Reading an antibody interface on tRNA 2-thiouridine synthesizing protein D

What is the target? It is tRNA 2-thiouridine synthesizing protein D from Umboniibacter, and the sequence shown may be one domain of it.

Target sequence: MKFSLLISCAPQLSEMHHNALSFAQAVLDSGHTLESVFFWGEGTSTALKTSVSPRDEHDAATLWRDIAALGGTDLNVCIASATRRGILNKSEAKRHDLPDATVASGFNIVGLGALIEAELSADRVVRF

What is the starting design? It is an antibody Fv, a VH and VL pair whose residues are numbered sequentially along each chain.

Starting design: VH: QVQLQQSRAELARPGASVKMSCKASGYSSTSDTIQWVKQRPGQALEWIGYINIKSGNSKNNQKFKDKATLTADKSSSTAYMQLSSLTSDDSAVYYCARFYESNWYWGQGTTLTVSS VL: DIVLTQSPAILSVTPGDSVSLSCRASQSVYDRLHWYQQRSHESPRLLITYANELTSGIPSRFSGNGSGTDFTLNINSVETEDFGMYFCQQDARIRITFGGGTKLEIK

Modelled complex:
């Protein structure tokens, strides 16, 4: 089966985000396809490049990148939610006088079209 | 910390089969996916396929579908690749690799020599 | 499958020269393009992840750029230890693929 995930919860503040990571791992471990993960709302904080984990903890971005490399999974971030939260690709960072992108490597800033594509392509879309 | 230890070099005759191993160690889940890659002398790396050690799910490059059989032993965190109906074209170094903590890790390689 | 095409196939230079190696993908791999060095009889050595992130222990004379389909590995002031093969690799799809390689050799 082909799965895509929608994630609106922040990794630091929600057990639901941990549940999303566990579900993604289970999809891949079960031999299913994880096509995409779409981060929006508070979930976009997952992709903030300048977010650091204290004292050698794995941050959520690292865990999602490991899942994505395993599954060939797109990690997509809503452009509207991202912009509001200072999560910018290179072109947007330049417009705001920042020296580089603030979106973490491995994450893509995308518009609503990517979500529509995921809804049309996936057999299941699971929301967290 | 993460290590992929591959089995020793193999010498085989045409038409035979060989089975090589890749043992994962370090602090990681037993559900890791191991990639297999072929490299003939002086040539590019070529993806053979992968296996998920936890589930036993595997996928092969279509080119290797009838050549390589991927299996795993979850309890020992070991992936296996069997190459069948060997020819001189199968003489190569075979690597296992995995992605962990946003980084690619590689085994030391297993050299297979197929000689008549 | 995503085909990675590297150019040039061979690049002959003198130590101290600065060089750029190209990798082109047949379709977008976003930033999920990685660069390796391989010396004779050795395993691939990861240099760059995610197009431009230098791996721990790799000298700063190595750098990468690009996104989508066009990627470049730069080596500023080539040193004698840098000669060997260089490969790009993508993991944007389950089926990872590799470029054909660029041989960096002494002129």
């Amino acid at each position: 089966m082909k799965f895509s995930l929608l994630i609106s919860c922040a990794p630091q503040l929600s057990e639901m985000h941990h549940n999303a990571l566990s579900f993604a791992q289970a999809v891949l471990d079960s031999g299913h396809t994880l096509e995409s993960v779409f981060f929006w709302g508070e979930g976009t904080s997952t992709a903030l490049k300048t977010s650091v984990s204290p004292r050698d903890e794995h941050d959520a971005a690292t865990l999602w990148r490991d899942i994505a490399a395993l599954g060939g999974t797109d990690l997509n971030v809503c452009i509207a939610s991202a912009t509001r939260r200072g999560i910018l690709n290179k072109s947007e960072a330049k417009r705001h006088d920042l020296p580089d992108a603030t979106v973490a490597s491995g994450f893509n800033i995308v518009g609503l079209g990517a979500l529509i594509e995921a809804e049309l392509s996936a057999d299941r879309v699971v929301r967290f | 910390q993460v290590q992929l230890q591959q089995s020793r070099a193999e010498l085989a005759r045409p038409g035979a089969s060989v089975k090589m191993s890749c043992k994962a160690s370090g602090y990681s889940s037993t559900s890791d996916t191991i990639q297999w890659v072929k490299q003939r002398p002086g040539q590019a790396l070529e993806w053979i396929g992968y296996i998920n050690i936890k589930s036993g799910n595997s996928k092969n490059n279509q080119k290797f579908k009838d050549k390589a059989t991927l299996t795993a032993d979850k309890s020992s965190s070991t992936a296996y690749m069997q190459l069948s109906s060997l020819t001189s074209d199968d003489s190569a170094v075979y690597y296992c690799a995995r992605f962990y903590e946003s980084n690619w890790y590689w085994g030391q390689g297993t050299t297979l020599t197929v000689s008549s | 499958d995503i085909v990675l095409t590297q150019s040039p196939a061979i690049l002959s230079v003198t130590p101290g020269d600065s060089v750029s190696l190209s990798c082109r993908a047949s379709q977008s791999v976003y930033d999920r393009l990685h660069w390796y060095q391989q010396r004779s009889h050795e395993s691939p050595r990861l240099l760059i992840t995610y197009a431009n992130e230098l791996t721990s222990g790799i000298p700063s004379r190595f750098s990468g750029n690009g996104s989508g389909t066009d990627f470049t590995l730069n080596i500023n002031s080539v040193e004698t230890e840098d000669f060997g093969m260089y490969f790009c690799q993508q993991d944007a799809r389950i089926r990872i693929t590799f470029g054909g390689g660029t041989k960096l050799e002494i002129k």

How does it sit? No laboratory measurements stand behind this account: the structures and the binding outcomes are all computed, and whether any of these designs really binds is unknown. In the model, VH covers the target's helical stretch around Asp29 and Arg65 to Leu70. Phe99 packs on target Asp66 and Ala69, Thr33 packs on Leu70, Asn52 and Ser55 hydrogen-bond to Asp29, and Glu101 and Ser102 reach His58, Arg65 and Asp66. VL takes the neighboring edge. Tyr30 meets target Asp74 and Asn108, Tyr50 lies on Arg65, Ser105 and Gly106, Arg32 bonds to the backbone of Ala68 and Thr73, and Ile94 touches Gly71. Each mutant below is compared with the best design so far.

1. VH Phe99 sits in CDR-H3, packed on target Asp66 and Ala69. Would you expect F99E to help this binder engage the target?
Result: No, it is predicted to hinder engagement severely, and the best design so far stands. The model finds no trustworthy placement for Glu99. A likely reason is charge: the replacement swaps an aromatic ring for an acid right beside the target's own acidic Asp66.

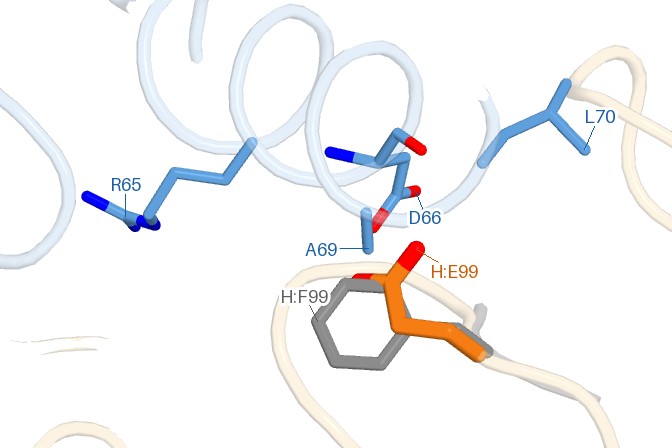
Close-up of VH F99E, old side chain gray and new one orange, with target Arg65, Asp66, Ala69 and Leu70 in blue. The close-ups each come from a single predicted structure, whose polar contacts are dashed; the text goes by what most predictions agree on, which may be fewer bonds.

2. Two VL residues change together here, Tyr30 in CDR-L1 and Tyr50 in CDR-L2. Tell me plainly whether Y30F with Y50S helps or harms the binder's binding.
Result: Harms, and by a wide margin, according to the prediction; neither replacement is kept. Tyr30 had hydrogen-bonded to target Asp74 and packed on Asp74 and Asn108, while Tyr50 had packed on Arg65, Ser105 and Gly106. Neither new side chain is placed with confidence. Serine is far smaller than tyrosine and has no ring, which may matter, but the pair cannot be split to assign blame.

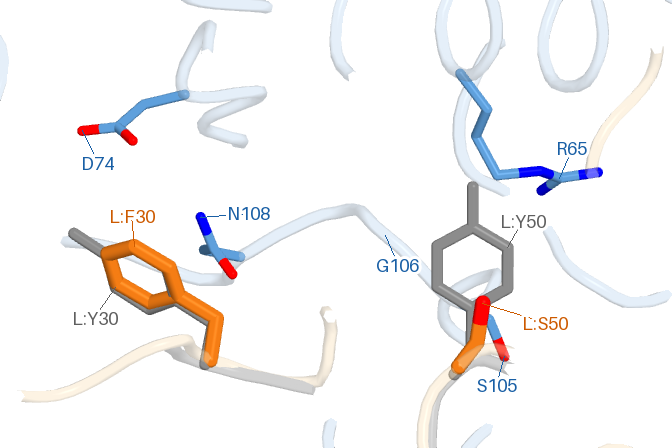
Close-up of VL Y30F and Y50S with target Arg65, Asp74, Ser105, Gly106 and Asn108.

3. VL Tyr50 is again replaced, now alongside Ile94 of CDR-L3, which packs on target Gly71. Does Y50S with I94H make this binder a better binder?
Result: No, a much worse one by prediction, so the best design so far is unchanged. The modelled positions of Ser50 and His94 are both unreliable. Histidine is more polar than isoleucine and may suit this small nonpolar contact less well, yet Y50S could equally account for the loss.

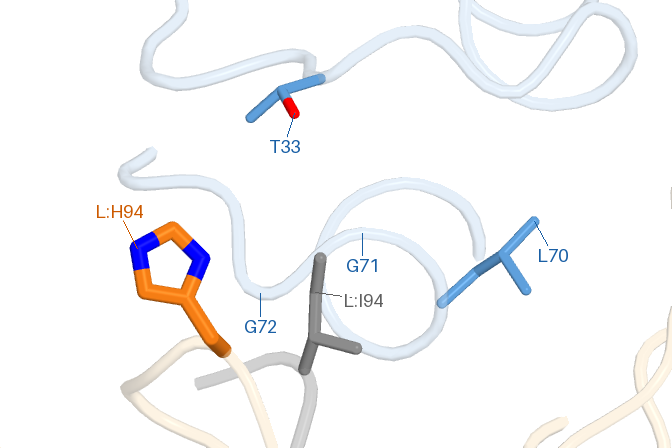
Close-up of VL I94H with target Thr33, Leu70, Gly71 and Gly72.

4. VL Glu53, in CDR-L2, hydrogen-bonds to target Ser105. Where does the E53H variant land relative to the best design so far?
Result: Far below it, in the computed ranking, and glutamate stays. No dependable pose emerges for His53. One inference is that histidine, a ring without glutamate's negative charge, is a poor substitute as a partner for the serine hydroxyl.

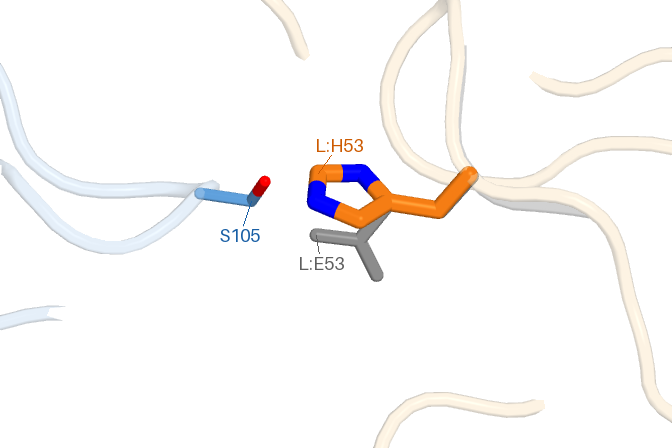
Close-up of VL E53H with target Ser105.

5. VH Ser31, in CDR-H1, makes no steady contact with the target. Would you expect S31L to help this binder engage the target?
Result: Yes, it is predicted to help, and this mutant becomes the best design so far. Leu31 now packs on target Gln25, Asp66, Ile67 and Leu70, and the neighboring VH Thr30 gains a hydrogen bond to Gln25. The gain plausibly comes from a larger, nonpolar side chain meeting the nonpolar Ile67 and Leu70.

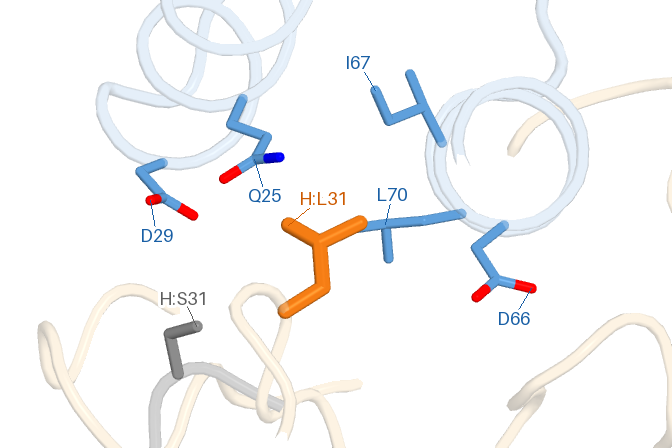
Close-up of VH S31L with target Gln25, Asp29, Asp66, Ile67 and Leu70.

6. VH Glu101, in CDR-H3, hydrogen-bonds to target His58, packs on His58 and Thr62, and makes a backbone hydrogen bond to Asp66. VL Asp31, in CDR-L1, bonds to the backbone of target Gly106. Tell me plainly whether E101Y with D31N helps or harms the binder's binding.
Result: Harms, heavily, in the model's judgment; both original residues remain. Neither Tyr101 nor Asn31 receives a confident position. Both replacements remove a negative charge, and tyrosine is also bulkier than glutamate, but the contacts do not show which change matters.

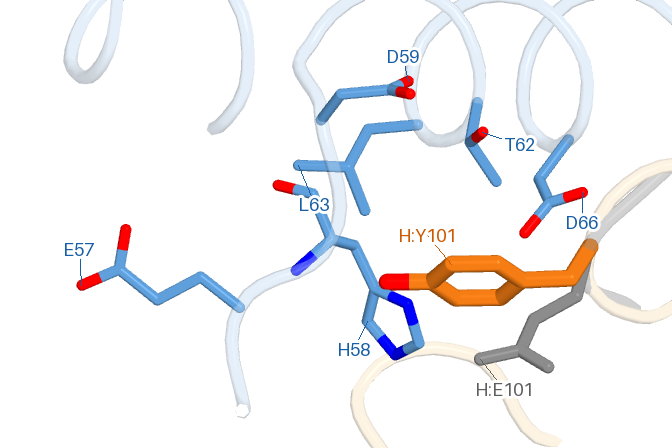
Close-up of VH E101Y with target Glu57, His58, Asp59, Thr62, Leu63 and Asp66.

7. VH Asn57, in CDR-H2, hydrogen-bonds to the backbone of target Asp29, and VL Arg93, in CDR-L3, forms a salt bridge with target Asp74. Does N57H with R93S make this binder a better binder?
Result: No, a far worse one is expected, and the pair is dropped. The model is unsure where His57 and Ser93 go. Serine carries no charge, so it cannot form the salt bridge to Asp74; that may contribute, though N57H arrives at the same time.

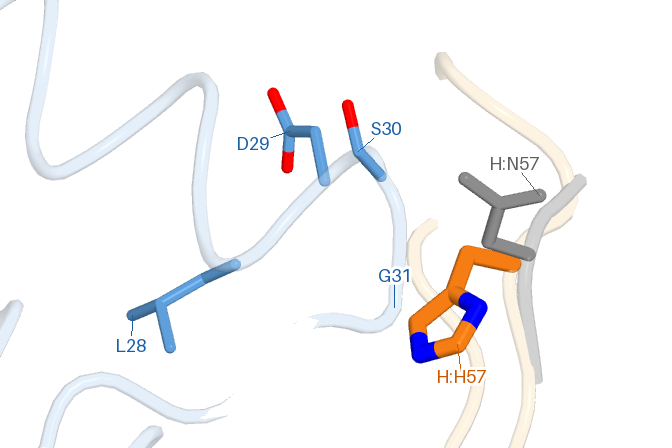
Close-up of VH N57H with target Leu28, Asp29, Ser30 and Gly31.

8. VL Ile94 packs on target Gly71. Where does the I94M variant land relative to the best design so far?
Result: On par, as predicted, so isoleucine is retained. Met94 makes only light contact with target Thr33, Leu70, Gly71 and Gly72. Both side chains are nonpolar and similar in size, which may be why the exchange costs nothing noticeable.

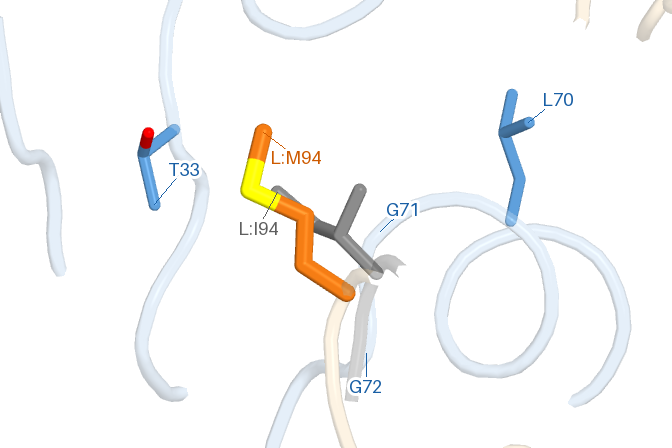
Close-up of VL I94M with target Thr33, Leu70, Gly71 and Gly72.

9. VH Asn57 is now changed alone, from a small neutral side chain to a long, positively charged one. Would you expect N57R to help this binder engage the target?
Result: No, it should hinder engagement badly, by prediction, and asparagine is kept. Asn57 had hydrogen-bonded to the backbone of target Asp29, whereas Arg57 has no reliable pose. Arginine's greater size is a plausible obstacle; its charge evidently does not rescue it, even with the acidic Asp29 close by.

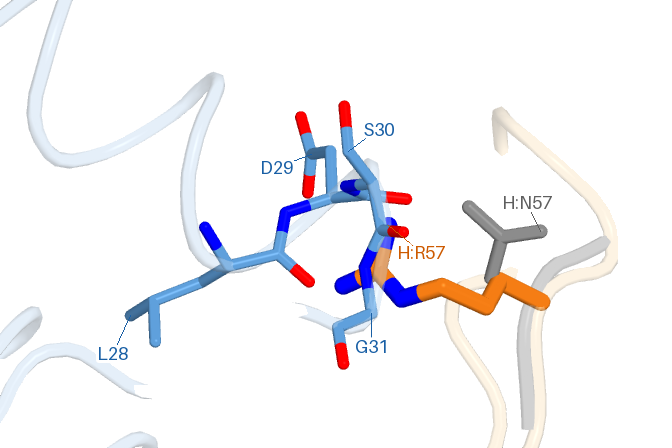
Close-up of VH N57R with target Leu28, Asp29, Ser30 and Gly31.

10. VL Tyr50, packed on target Arg65, Ser105 and Gly106, is changed by itself. Tell me plainly whether Y50Q helps or harms the binder's binding.
Result: Harms, with a large predicted drop, so tyrosine holds its place. Gln50 cannot be positioned with confidence. Glutamine is polar and has some length but no aromatic ring, which suggests that the ring's broad surface is what counts here.

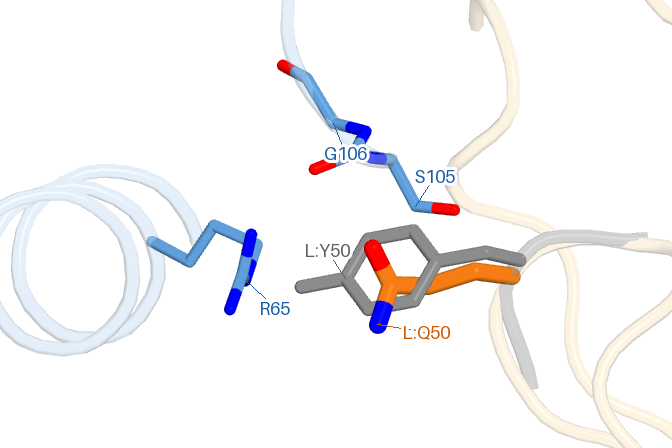
Close-up of VL Y50Q with target Arg65, Ser105 and Gly106.

11. VH Ser102, in CDR-H3, hydrogen-bonds to target Arg65 and makes a backbone hydrogen bond to Asp66; VL Tyr30 hydrogen-bonds to Asp74 and packs on Asp74 and Asn108. Does S102N with Y30F make this binder a better binder?
Result: No, a much worse one, the prediction says, and neither replacement is adopted. Asn102 keeps the bond to Arg65 and packs on it too, but the backbone bond to Asp66 is gone. Phe30 still packs on Asp74 and Asn108 but, lacking a hydroxyl, loses its hydrogen bond. Either loss might contribute, and the mutant does not separate them.

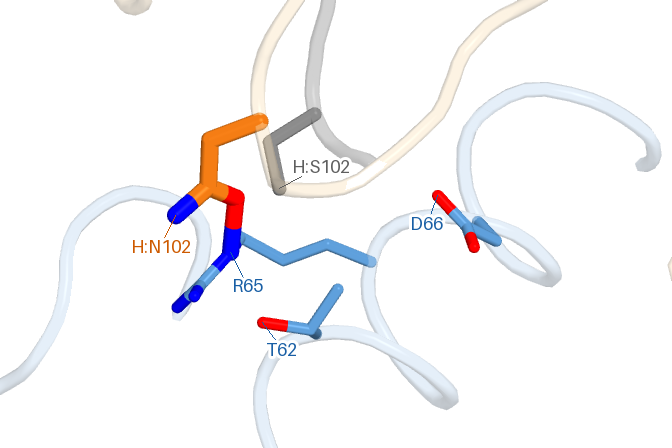
Close-up of VH S102N with target Thr62, Arg65 and Asp66.

12. Two CDR-L1 residues of VL change at once: Tyr30, and Arg32, which hydrogen-bonds to the backbone of target Ala68 and Thr73 and packs on Ala68. Where does the Y30W with R32L variant land relative to the best design so far?
Result: Far below it, by computed ranking, leaving that design in place. Trp30 and Leu32 both lack a confident placement. Leucine cannot hydrogen-bond through its side chain as arginine does, a reasonable suspect, although the larger Trp30 may share the blame.

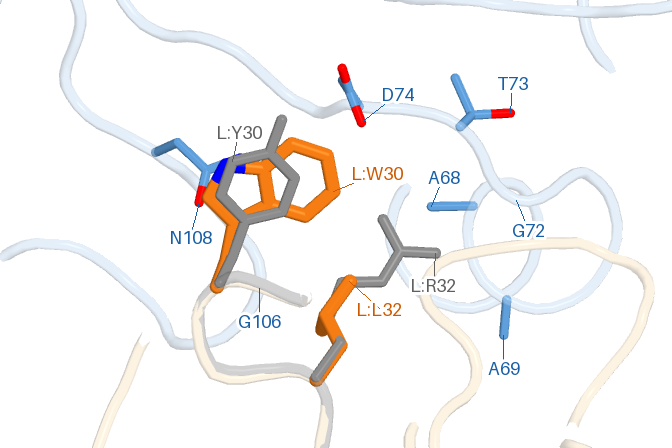
Close-up of VL Y30W and R32L with target Ala68, Ala69, Gly72, Thr73, Asp74, Gly106 and Asn108.

13. VH Asn52, in CDR-H2, hydrogen-bonds to target Asp29, and VH Glu101 bonds to His58 while packing on His58 and Thr62. Would you expect N52L with E101L to help this binder engage the target?
Result: Yes, together they are predicted to help, and this mutant becomes the best design so far. Leu52 packs on Asp29 instead of bonding to it. Leu101 gives up the bond to His58 but keeps the packing on His58 and Thr62 and the backbone bond to Asp66. Nonpolar packing may repay the lost polar bonds, but the separate shares are unknown.

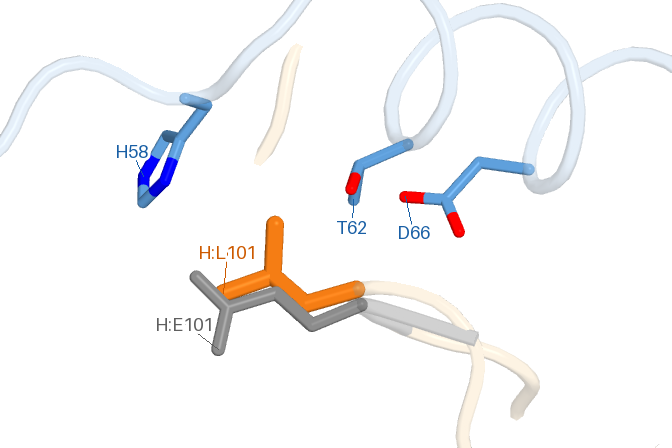
Close-up of VH E101L with target His58, Thr62 and Asp66.

14. VH Thr30, in CDR-H1, hydrogen-bonds to target Gln25. Tell me plainly whether T30I helps or harms the binder's binding.
Result: Neither, really, by prediction, and threonine stays. Ile30 cannot make that side-chain hydrogen bond but packs on Gln25 instead. The contact gained may roughly offset the bond lost.

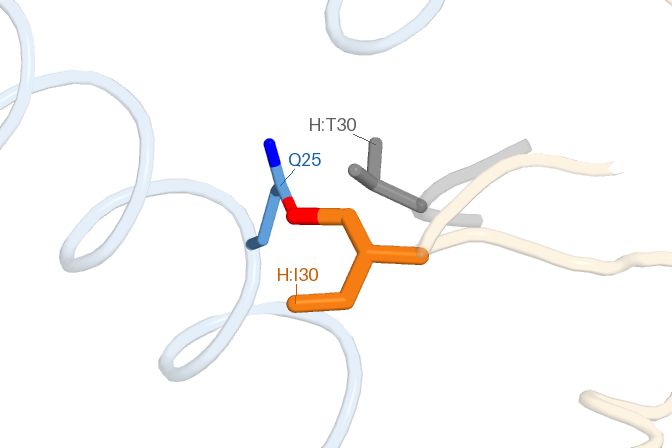
Close-up of VH T30I with target Gln25.

Which design is the overall best? It is the one carrying VH S31L, N52L and E101L, with VL unchanged. It is predicted to be far better than the starting design, and its modelled interface is confident.

Final design: VH: QVQLQQSRAELARPGASVKMSCKASGYSSTLDTIQWVKQRPGQALEWIGYILIKSGNSKNNQKFKDKATLTADKSSSTAYMQLSSLTSDDSAVYYCARFYLSNWYWGQGTTLTVSS VL: DIVLTQSPAILSVTPGDSVSLSCRASQSVYDRLHWYQQRSHESPRLLITYANELTSGIPSRFSGNGSGTDFTLNINSVETEDFGMYFCQQDARIRITFGGGTKLEIK

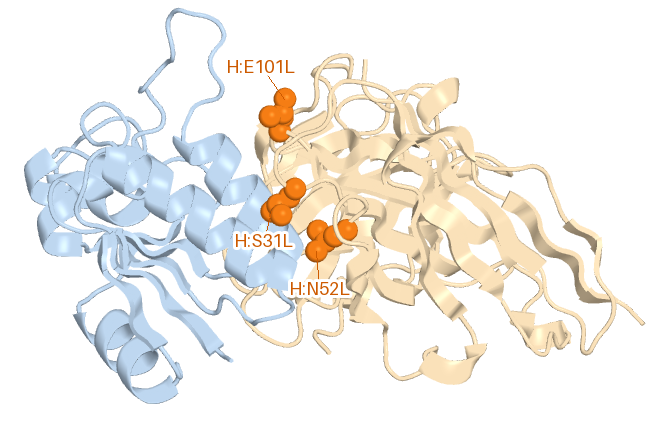
The whole final complex, target pale blue and binder pale orange, with the side chains that differ from the start as orange spheres.

What does this target want from a binder? The predictions favor a nonpolar side chain at VH 31, over target Ile67 and Leu70, and an aromatic one at VH 99, where an acid beside Asp66 fares badly. VH 52 and 101 accept leucine as a pair, while tyrosine at 101 was tried only alongside a VL change. VH 57 favors asparagine for the backbone of Asp29; arginine fails there on its own. VH 30 tolerates either threonine or isoleucine.

On VL, position 50 calls for tyrosine, since glutamine alone is costly, and position 53 favors glutamate over histidine, near Ser105. Position 94 takes isoleucine or methionine; histidine there is doubtful, not settled. Tyr30, Asp31, Arg32 and Arg93, like VH Ser102, are best kept, though their replacements were tested only in combination. Above all, avoid stripping the ring from VL 50, placing a negative charge at VH 99, or putting a bulky charged side chain at VH 57.